# Designing a minibinder against hydroxymyristoyl-ACP dehydratase

A phenylalanine flanked by arginines marks the end of a strand in our target, hydroxymyristoyl-ACP dehydratase from *Nocardia*. A 66-residue minibinder lies against this site.

Target sequence: MTTFHTAPPSAATMGAPAFDRVVAIEPGVSAVAHLNVTGTLPLFATHFPRYPVLPGVLLIESALALARLAAGEPGLRLRHATRLRFRRFVVPGDQVELTVTALTDEDGHAASNRWRFEALVAGEPAASIASLTMA

Starting binder: MERALELFDSFIRNGLGLEVEIVVEDDHADVRVRDEDGREASVRIPLPDPDDPIESIADYFYQQQQ

Predicted structure:
């Protein structure tokens, strides 16, 4: 694949995949995936060698990639992220459980394509986005 | 200006206790950060490529650290 937009995550994430394994998917509704953070990722050699922490922007990319997969629309791009929060660091050795859940209005407004994002490590909240809007 | 960089630097380093909002437009992204004390800052980041706002946002903040 020669394109960059929704290609395999390693090309777009400084050597880190957006996620390693899809655990569950309900098209248009939700998806769950796992991301294993390994200490051998190239970003840890140059990005924070004394304090190896997964950059938060990579989790946003993970959320987008998973939401595109759940929506079945690989061309969707970020338009708005509301209430992005970090509750703990994500470090080498962690397995992150990524979940996106569709947010729909009463009429099932599909054009706004809004999703909630949660990231858990060992069952504890690590990051979240209350509303992730793509178009 | 210095307060915006301070809050964004904290976001990049650890992010704990911060709440962030990102709004993407055709030629820029607006990023707002709020801490636990209610302090808030925002910055408008140019997007030379609107199809890849996350990379542009990351580059902007990592340049501030160097």
């Amino acid at each position: 694949m020669t394109t960059f937009h929704t290609a395999p995550p390693s090309a777009a994430t400084m050597g880190a995949p957006a996620f390693d394994r899809v655990v569950a998917i309900e098209p248009g509704v939700s998806a769950v995936a796992h991301l294993n953070v390994t200490g051998t990722l190239p970003l840890f050699a140059t990005h924070f060698p004394r304090y190896p922490v997964l950059p938060g922007v990579l989790l946003i990319e993970s959320a987008l990639a998973l939401a595109r997969l759940a929506a079945g629309e690989p061309g969707l791009r970020l338009r708005h992220a509301t209430r992005l929060r970090f509750r703990r660091f994500v470090v080498p050795g962690d397995q992150v459980e990524l979940t996106v859940t569709a947010l729909t209005d009463e009429d099932g407004h599909a054009a706004s394509n809004r999703w909630r994002f949660e990231a858990l490590v060992a069952g504890e909240p690590a990051a979240s986005i209350a509303s992730l809007t793509m178009a | 200006m210095e307060r915006a960089l301070e809050l964004f630097d904290s976001f990049i380093r650890n992010g704990l206790g911060l709440e962030v909002e990102i709004v993407v437009e055709d030629d820029h992204a607006d990023v707002r950060v709020r801490d636990e004390d209610g302090r808030e800052a925002s910055v408008r980041i140019p997007l030379p490529d609107p199809d890849d706002p996350i990379e542009s946002i990351a580059d902007y903040f990592y340049q501030q650290q160097q």

That phenylalanine is target F86, and binder F11 rests on it. The binder's first strand pairs with the target backbone between R79 and L84, while its second helix presses I54 against a target helix.

All structures and outcomes here are a model's predictions, plausible but untested by experiment. Each candidate mutates the parent, meaning the best binder so far.

## Candidate 1: L16R, E21D, I22V, Y62V

My guess is that these mutations leave predicted binding about unchanged. Binder R16 keeps target R87 but releases R88 and F89, binder D21 trades a hydrogen bond to target H80 for one to the R83 backbone, and binder V62 leaves target H47. The pose also shifts, obscuring individual effects. The parent stays.

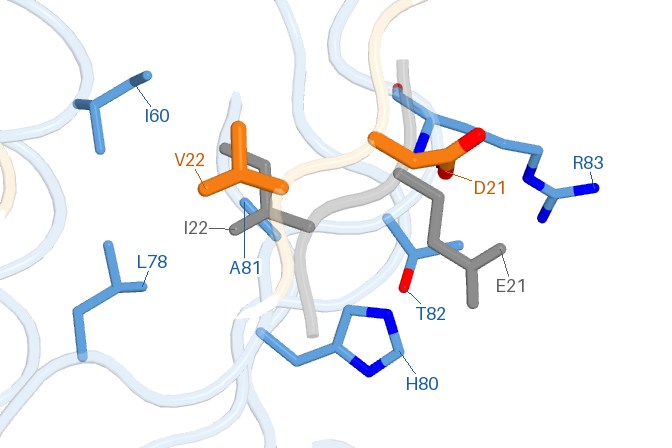
I22V and E21D near target L78, H80 and R83, with old side chains gray, new ones orange and target residues blue. Dashes in these pictures mark polar contacts in a single prediction; the discussion ignores those that don't recur across predictions.

## Candidate 2: N14S, I22Y, I54Y, Y62F

Applied to the parent, this set is predicted to disfavor binding. Binder Y22 reaches target I60 and L78, while binder Y54 exchanges target L78 for L64 and bonds to the V57 backbone. Both rings meet target I60, so crowding is possible, though no mutation is isolated.

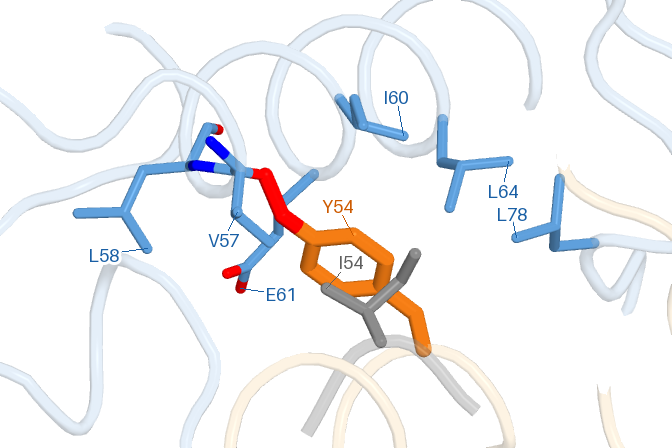
I54Y among target V57, I60, E61, L64 and L78.

## Candidate 3: N14A, G15P, E55A, Y62R

By the model's reckoning, this variant binds about as well as the parent. Binder A14 preserves the contact with target F89, while binder R62 leaves target H47 and only grazes M14. The other mutated residues hardly engage the target, and the parent stays.

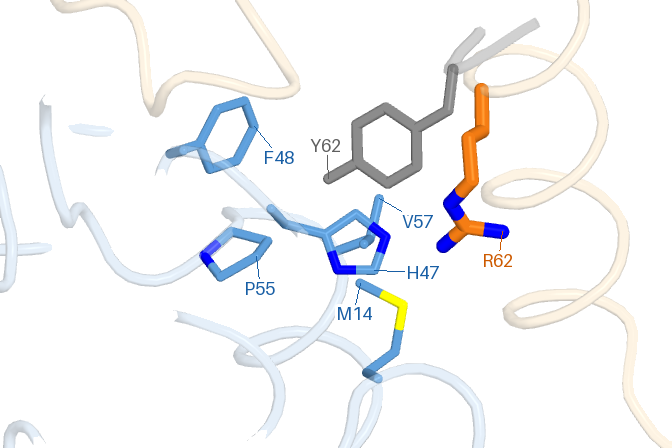
Y62R near target M14, H47 and F48.

## Candidate 4: L16E

With L16E, predicted affinity rises. This loop residue gives up target R88 and F89 but stays against R87, where a negative charge may be welcome. Binder N14 also gains hydrogen bonds to the target backbone at L54 and G56, plus contact with F86, suggesting a better-seated loop. This becomes the parent.

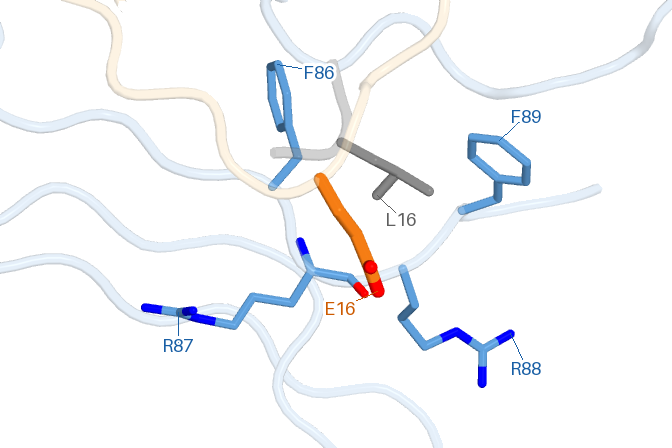
L16E beside target F86, R87, R88 and F89.

## Candidate 5: I12Q, E16P, D37E

In the model, this variant looks like a worse binder than the parent. Binder P16 spans target R87 to F89, and binder G17 and L18 gain backbone bonds to target F86. Binder Q12 bonds to target G56, but binder N14 loses its hold on target G56 and F89. Those losses may outweigh the gains.

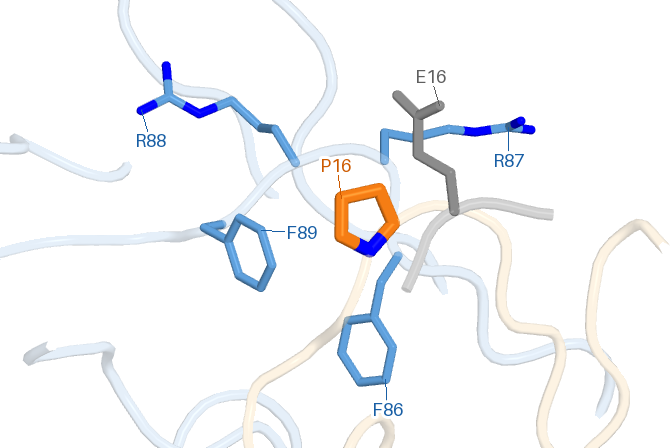
E16P beside target F86 to F89.

## Candidate 6: N14D

Here's my read on N14D: probably a loss in predicted affinity. Aspartate keeps target F89 but loses F86 and the hydrogen bonds to L54 and G56. Unlike asparagine, its side chain cannot donate a hydrogen bond to a backbone carbonyl, which likely matters in this parent.

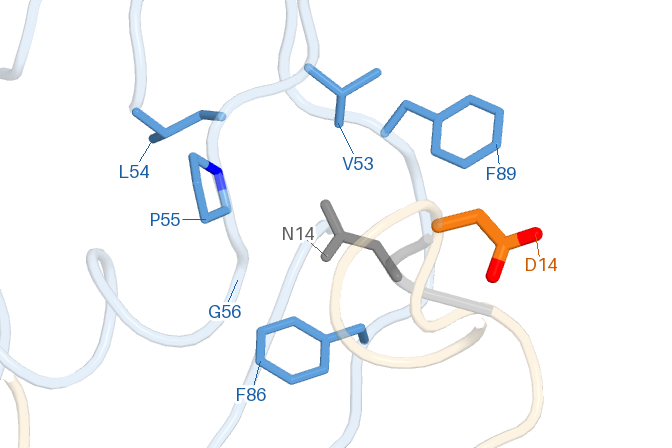
N14D near target L54, G56, F86 and F89.

## Candidate 7: L18W, V24Y, D52Q, I54V

My guess from the model is that this set greatly weakens binding. The binder cannot be placed reliably, so its new contacts are unknown. In the parent, binder V24 and I54 both touch target L78; changing them together may spoil that fit.

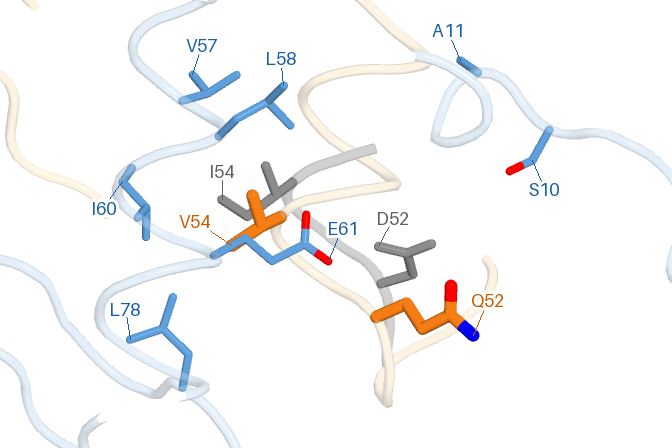
I54V and D52Q with target I60, E61 and L78.

## Candidate 8: E16D, E21I, A58S, Y62F

Applied to the parent, these mutations strongly disfavor modelled binding. The shorter binder D16 loses target R87, and binder I21, whose side chain cannot hydrogen-bond, loses target H80. Binder F11 also slips off target V57. Any of these could contribute.

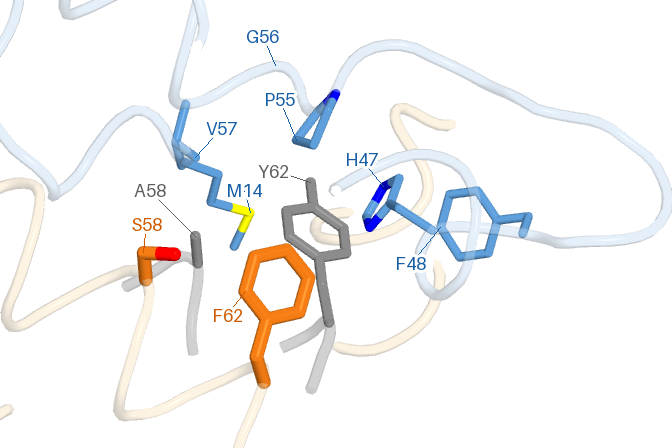
Y62F and A58S near target H47, F48, P55 and V57.

## Candidate 9: N14G

The model rates the N14G variant a weaker binder than the parent. Removing the side chain removes its hydrogen bonds to target L54 and G56 and most of its contact with F86 and F89. A new backbone bond from binder I12 to target G56 apparently does not compensate.

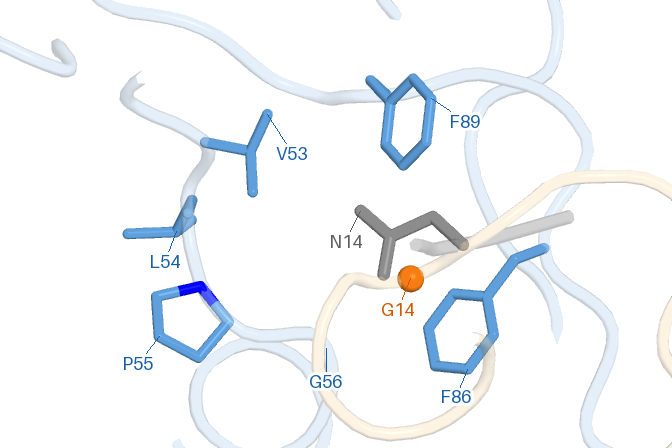
N14G near target L54, G56, F86 and F89.

## Candidate 10: I12Q, N14G, E16P

With these mutations together, computed affinity rises. Binder Q12 touches target F48 and bonds to the G56 backbone, binder P16 covers target R87 to F89, and binder G17 and L18 pair with target F86.

Compare candidates 5 and 9, where the same mutations, divided up, fare worse. Perhaps flexible glycine lets the loop accommodate rigid proline, although candidate 5 also carries D37E. All three pass into the new parent.

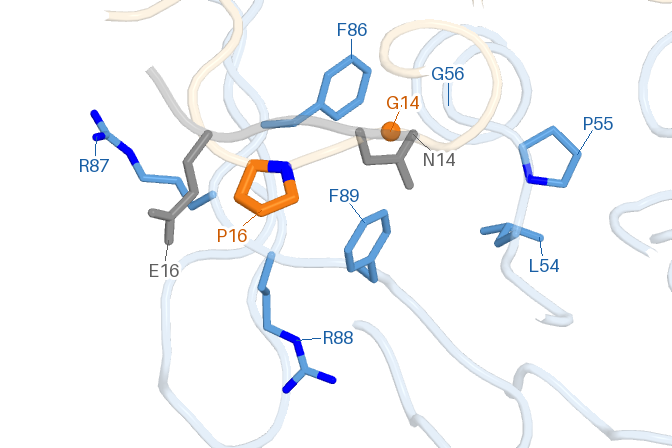
N14G and E16P near target G56 and F86 to F89.

## Candidate 11: Q12L

The Q12L variant looks like a worse binder in the prediction. The backbone bond to target G56 survives, but contact with target F48 disappears. Glutamine's longer reach and flat amide may suit that aromatic ring better.

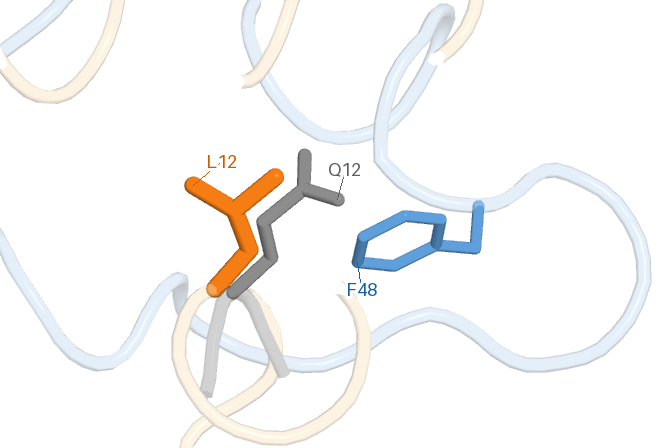
Q12L beside target F48.

## Candidate 12: G15T

My read on G15T: probably no real difference in predicted affinity. Where glycine only brushes target F89, threonine rests against it, and binder F11 gains target I60. Extra contacts need not improve a design, and the parent stays.

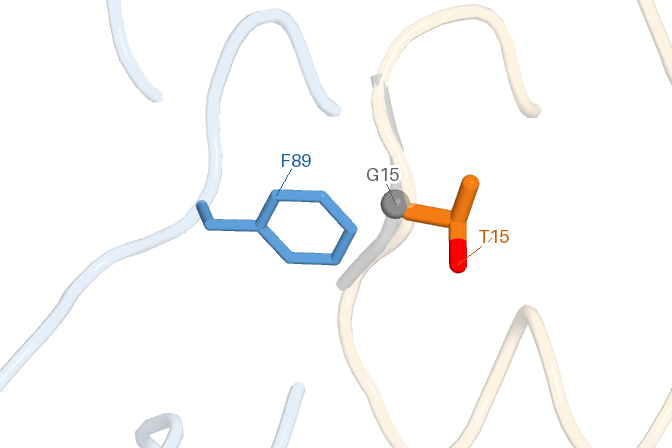
G15T beside target F89.

## Candidate 13: E55G

My guess is that E55G leaves computed binding unchanged. This second-helix glutamate merely skims target A12, and glycine makes no lasting contact, so there seems little to lose. The parent keeps E55.

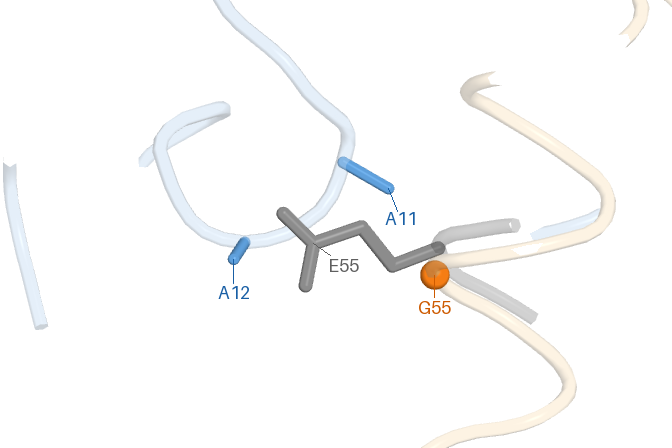
E55G near target A11 and A12.

## Candidate 14: M1P, G15T, Y62E, Q64L

Applied to the parent, this set is predicted to favor binding. Binder position 62 moves from target T46 to H47, where glutamate can accept a hydrogen bond from the histidine. Binder T15 meets target F89 and binder F11 gains target I60, while binder P1 and L64 make no lasting contact.

Since G15T alone is neutral, Y62E is a plausible contributor, but it is not tested separately. All four mutations carry forward.

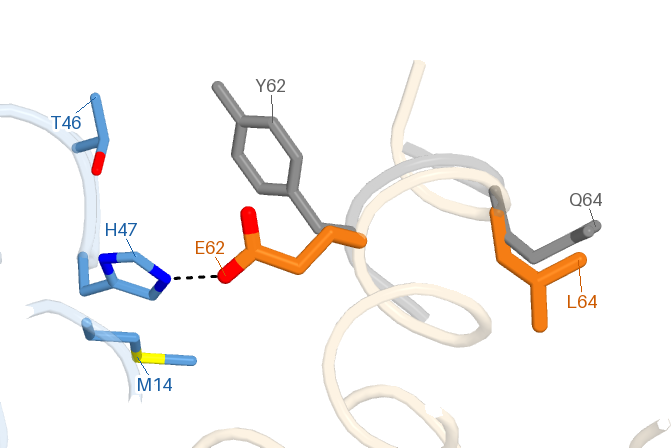
Y62E and Q64L with target M14, T46 and H47.

## Candidate 15: E55G

By the model's reckoning, the E55G variant is about as good a binder as the new parent. Glycine gives up only a glancing touch on target T13, again suggesting a peripheral position. The parent stays.

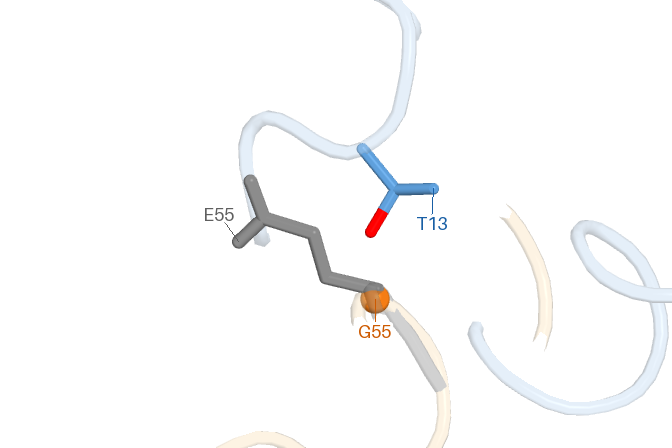
E55G near target T13.

## Candidate 16: L18A, V20W, D49E

With these mutations, predicted affinity falls sharply. Binder W20 reaches beyond target L84 to F86, while binder F11 moves from target F86 to L84. The backbone bonds from binder positions 17 and 18 to target F86 vanish. Bulky tryptophan may displace its neighbors, though L18A could share the responsibility.

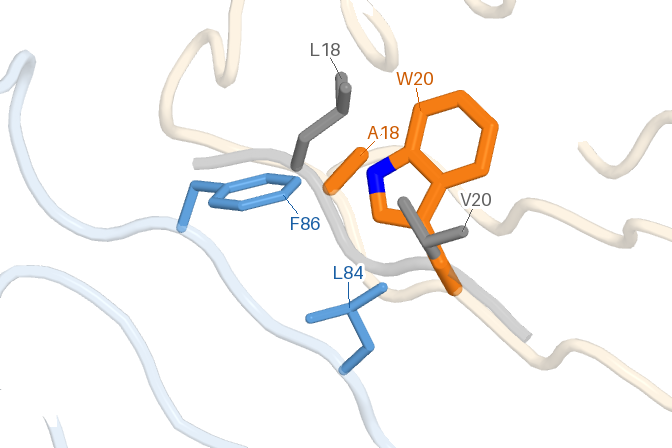
V20W and L18A beside target L84 and F86.

## Candidate 17: F11W, Q12V, E19M, E25P

As modelled, this variant looks like a far worse binder than the parent. Binder W11 keeps the same partners, but uncharged binder M19 loses the salt bridge to target R85, and binder V12 loses target F48. Binder E62 also releases target H47. New backbone bonds near target G56 apparently cannot offset these losses.

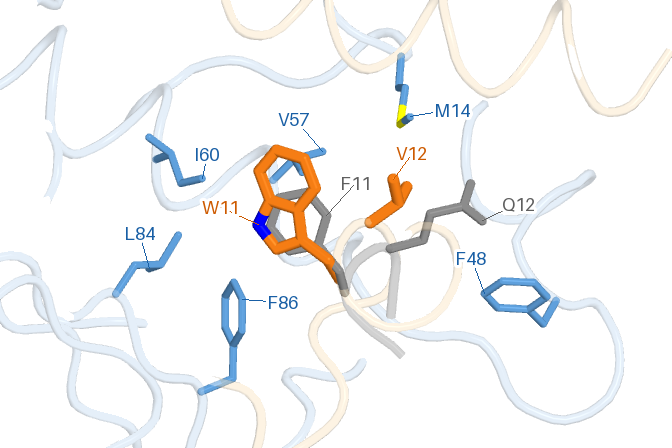
F11W and Q12V among target F48, V57, I60 and F86.

## Candidate 18: I22Q

Here's my read on I22Q: probably a loss in modelled affinity. The backbone bond to target A81 persists, so the contacts do not explain the result. A polar amide may be less comfortable than isoleucine near hydrophobic target I60 and L78.

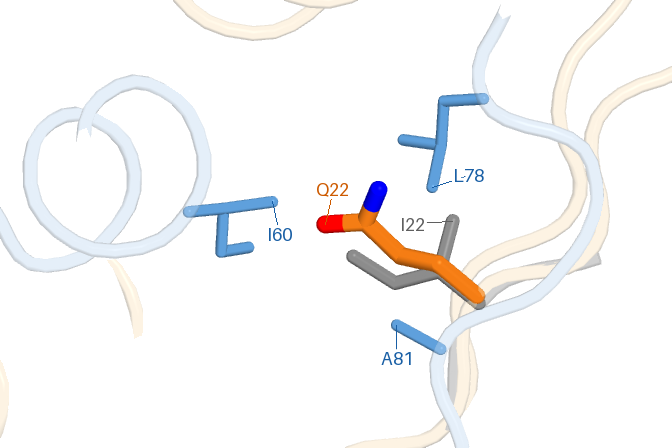
I22Q near target I60, L78 and A81.

## The resulting design

Candidate 14 is the best overall, predicted to bind far better than the start. It carries M1P, I12Q, N14G, G15T, L16P, Y62E and Q64L.

Final binder: PERALELFDSFQRGTPGLEVEIVVEDDHADVRVRDEDGREASVRIPLPDPDDPIESIADYFEQLQQ

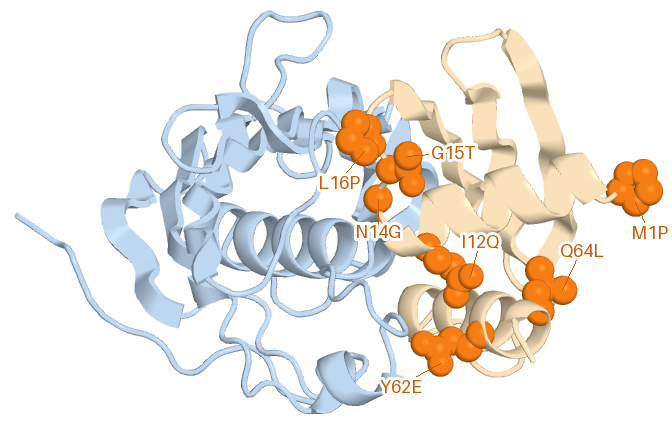
The final complex, with the target pale blue, the binder pale orange and side chains that differ from the start as orange spheres.

## What this target wants

The predictions favor a binder strand, positions 17 to 24, paired with the target backbone from F86 to R79. It carries modest aliphatic side chains at 20, 22 and 24, and glutamates at 19 and 21 for target R85 and H80.

Around that strand, they favor hydrophobic cover: binder F11 on target V57, I60 and F86, and binder I54 on target I60, L64 and L78. Acidic binder D51 and E62 meet target R77 and H47. Binder Q12, G14 and P16 are favored as a set, with glutamine against target F48 and proline against target R87 to F89.

The predictions argue against leucine at binder position 12, glutamine at 22, and adopting that set piecemeal. Less certainly, because the mutations come in groups, they discourage large aromatics at binder positions 18, 20, 22, 24 and 54, and nonpolar replacements for the strand's glutamates.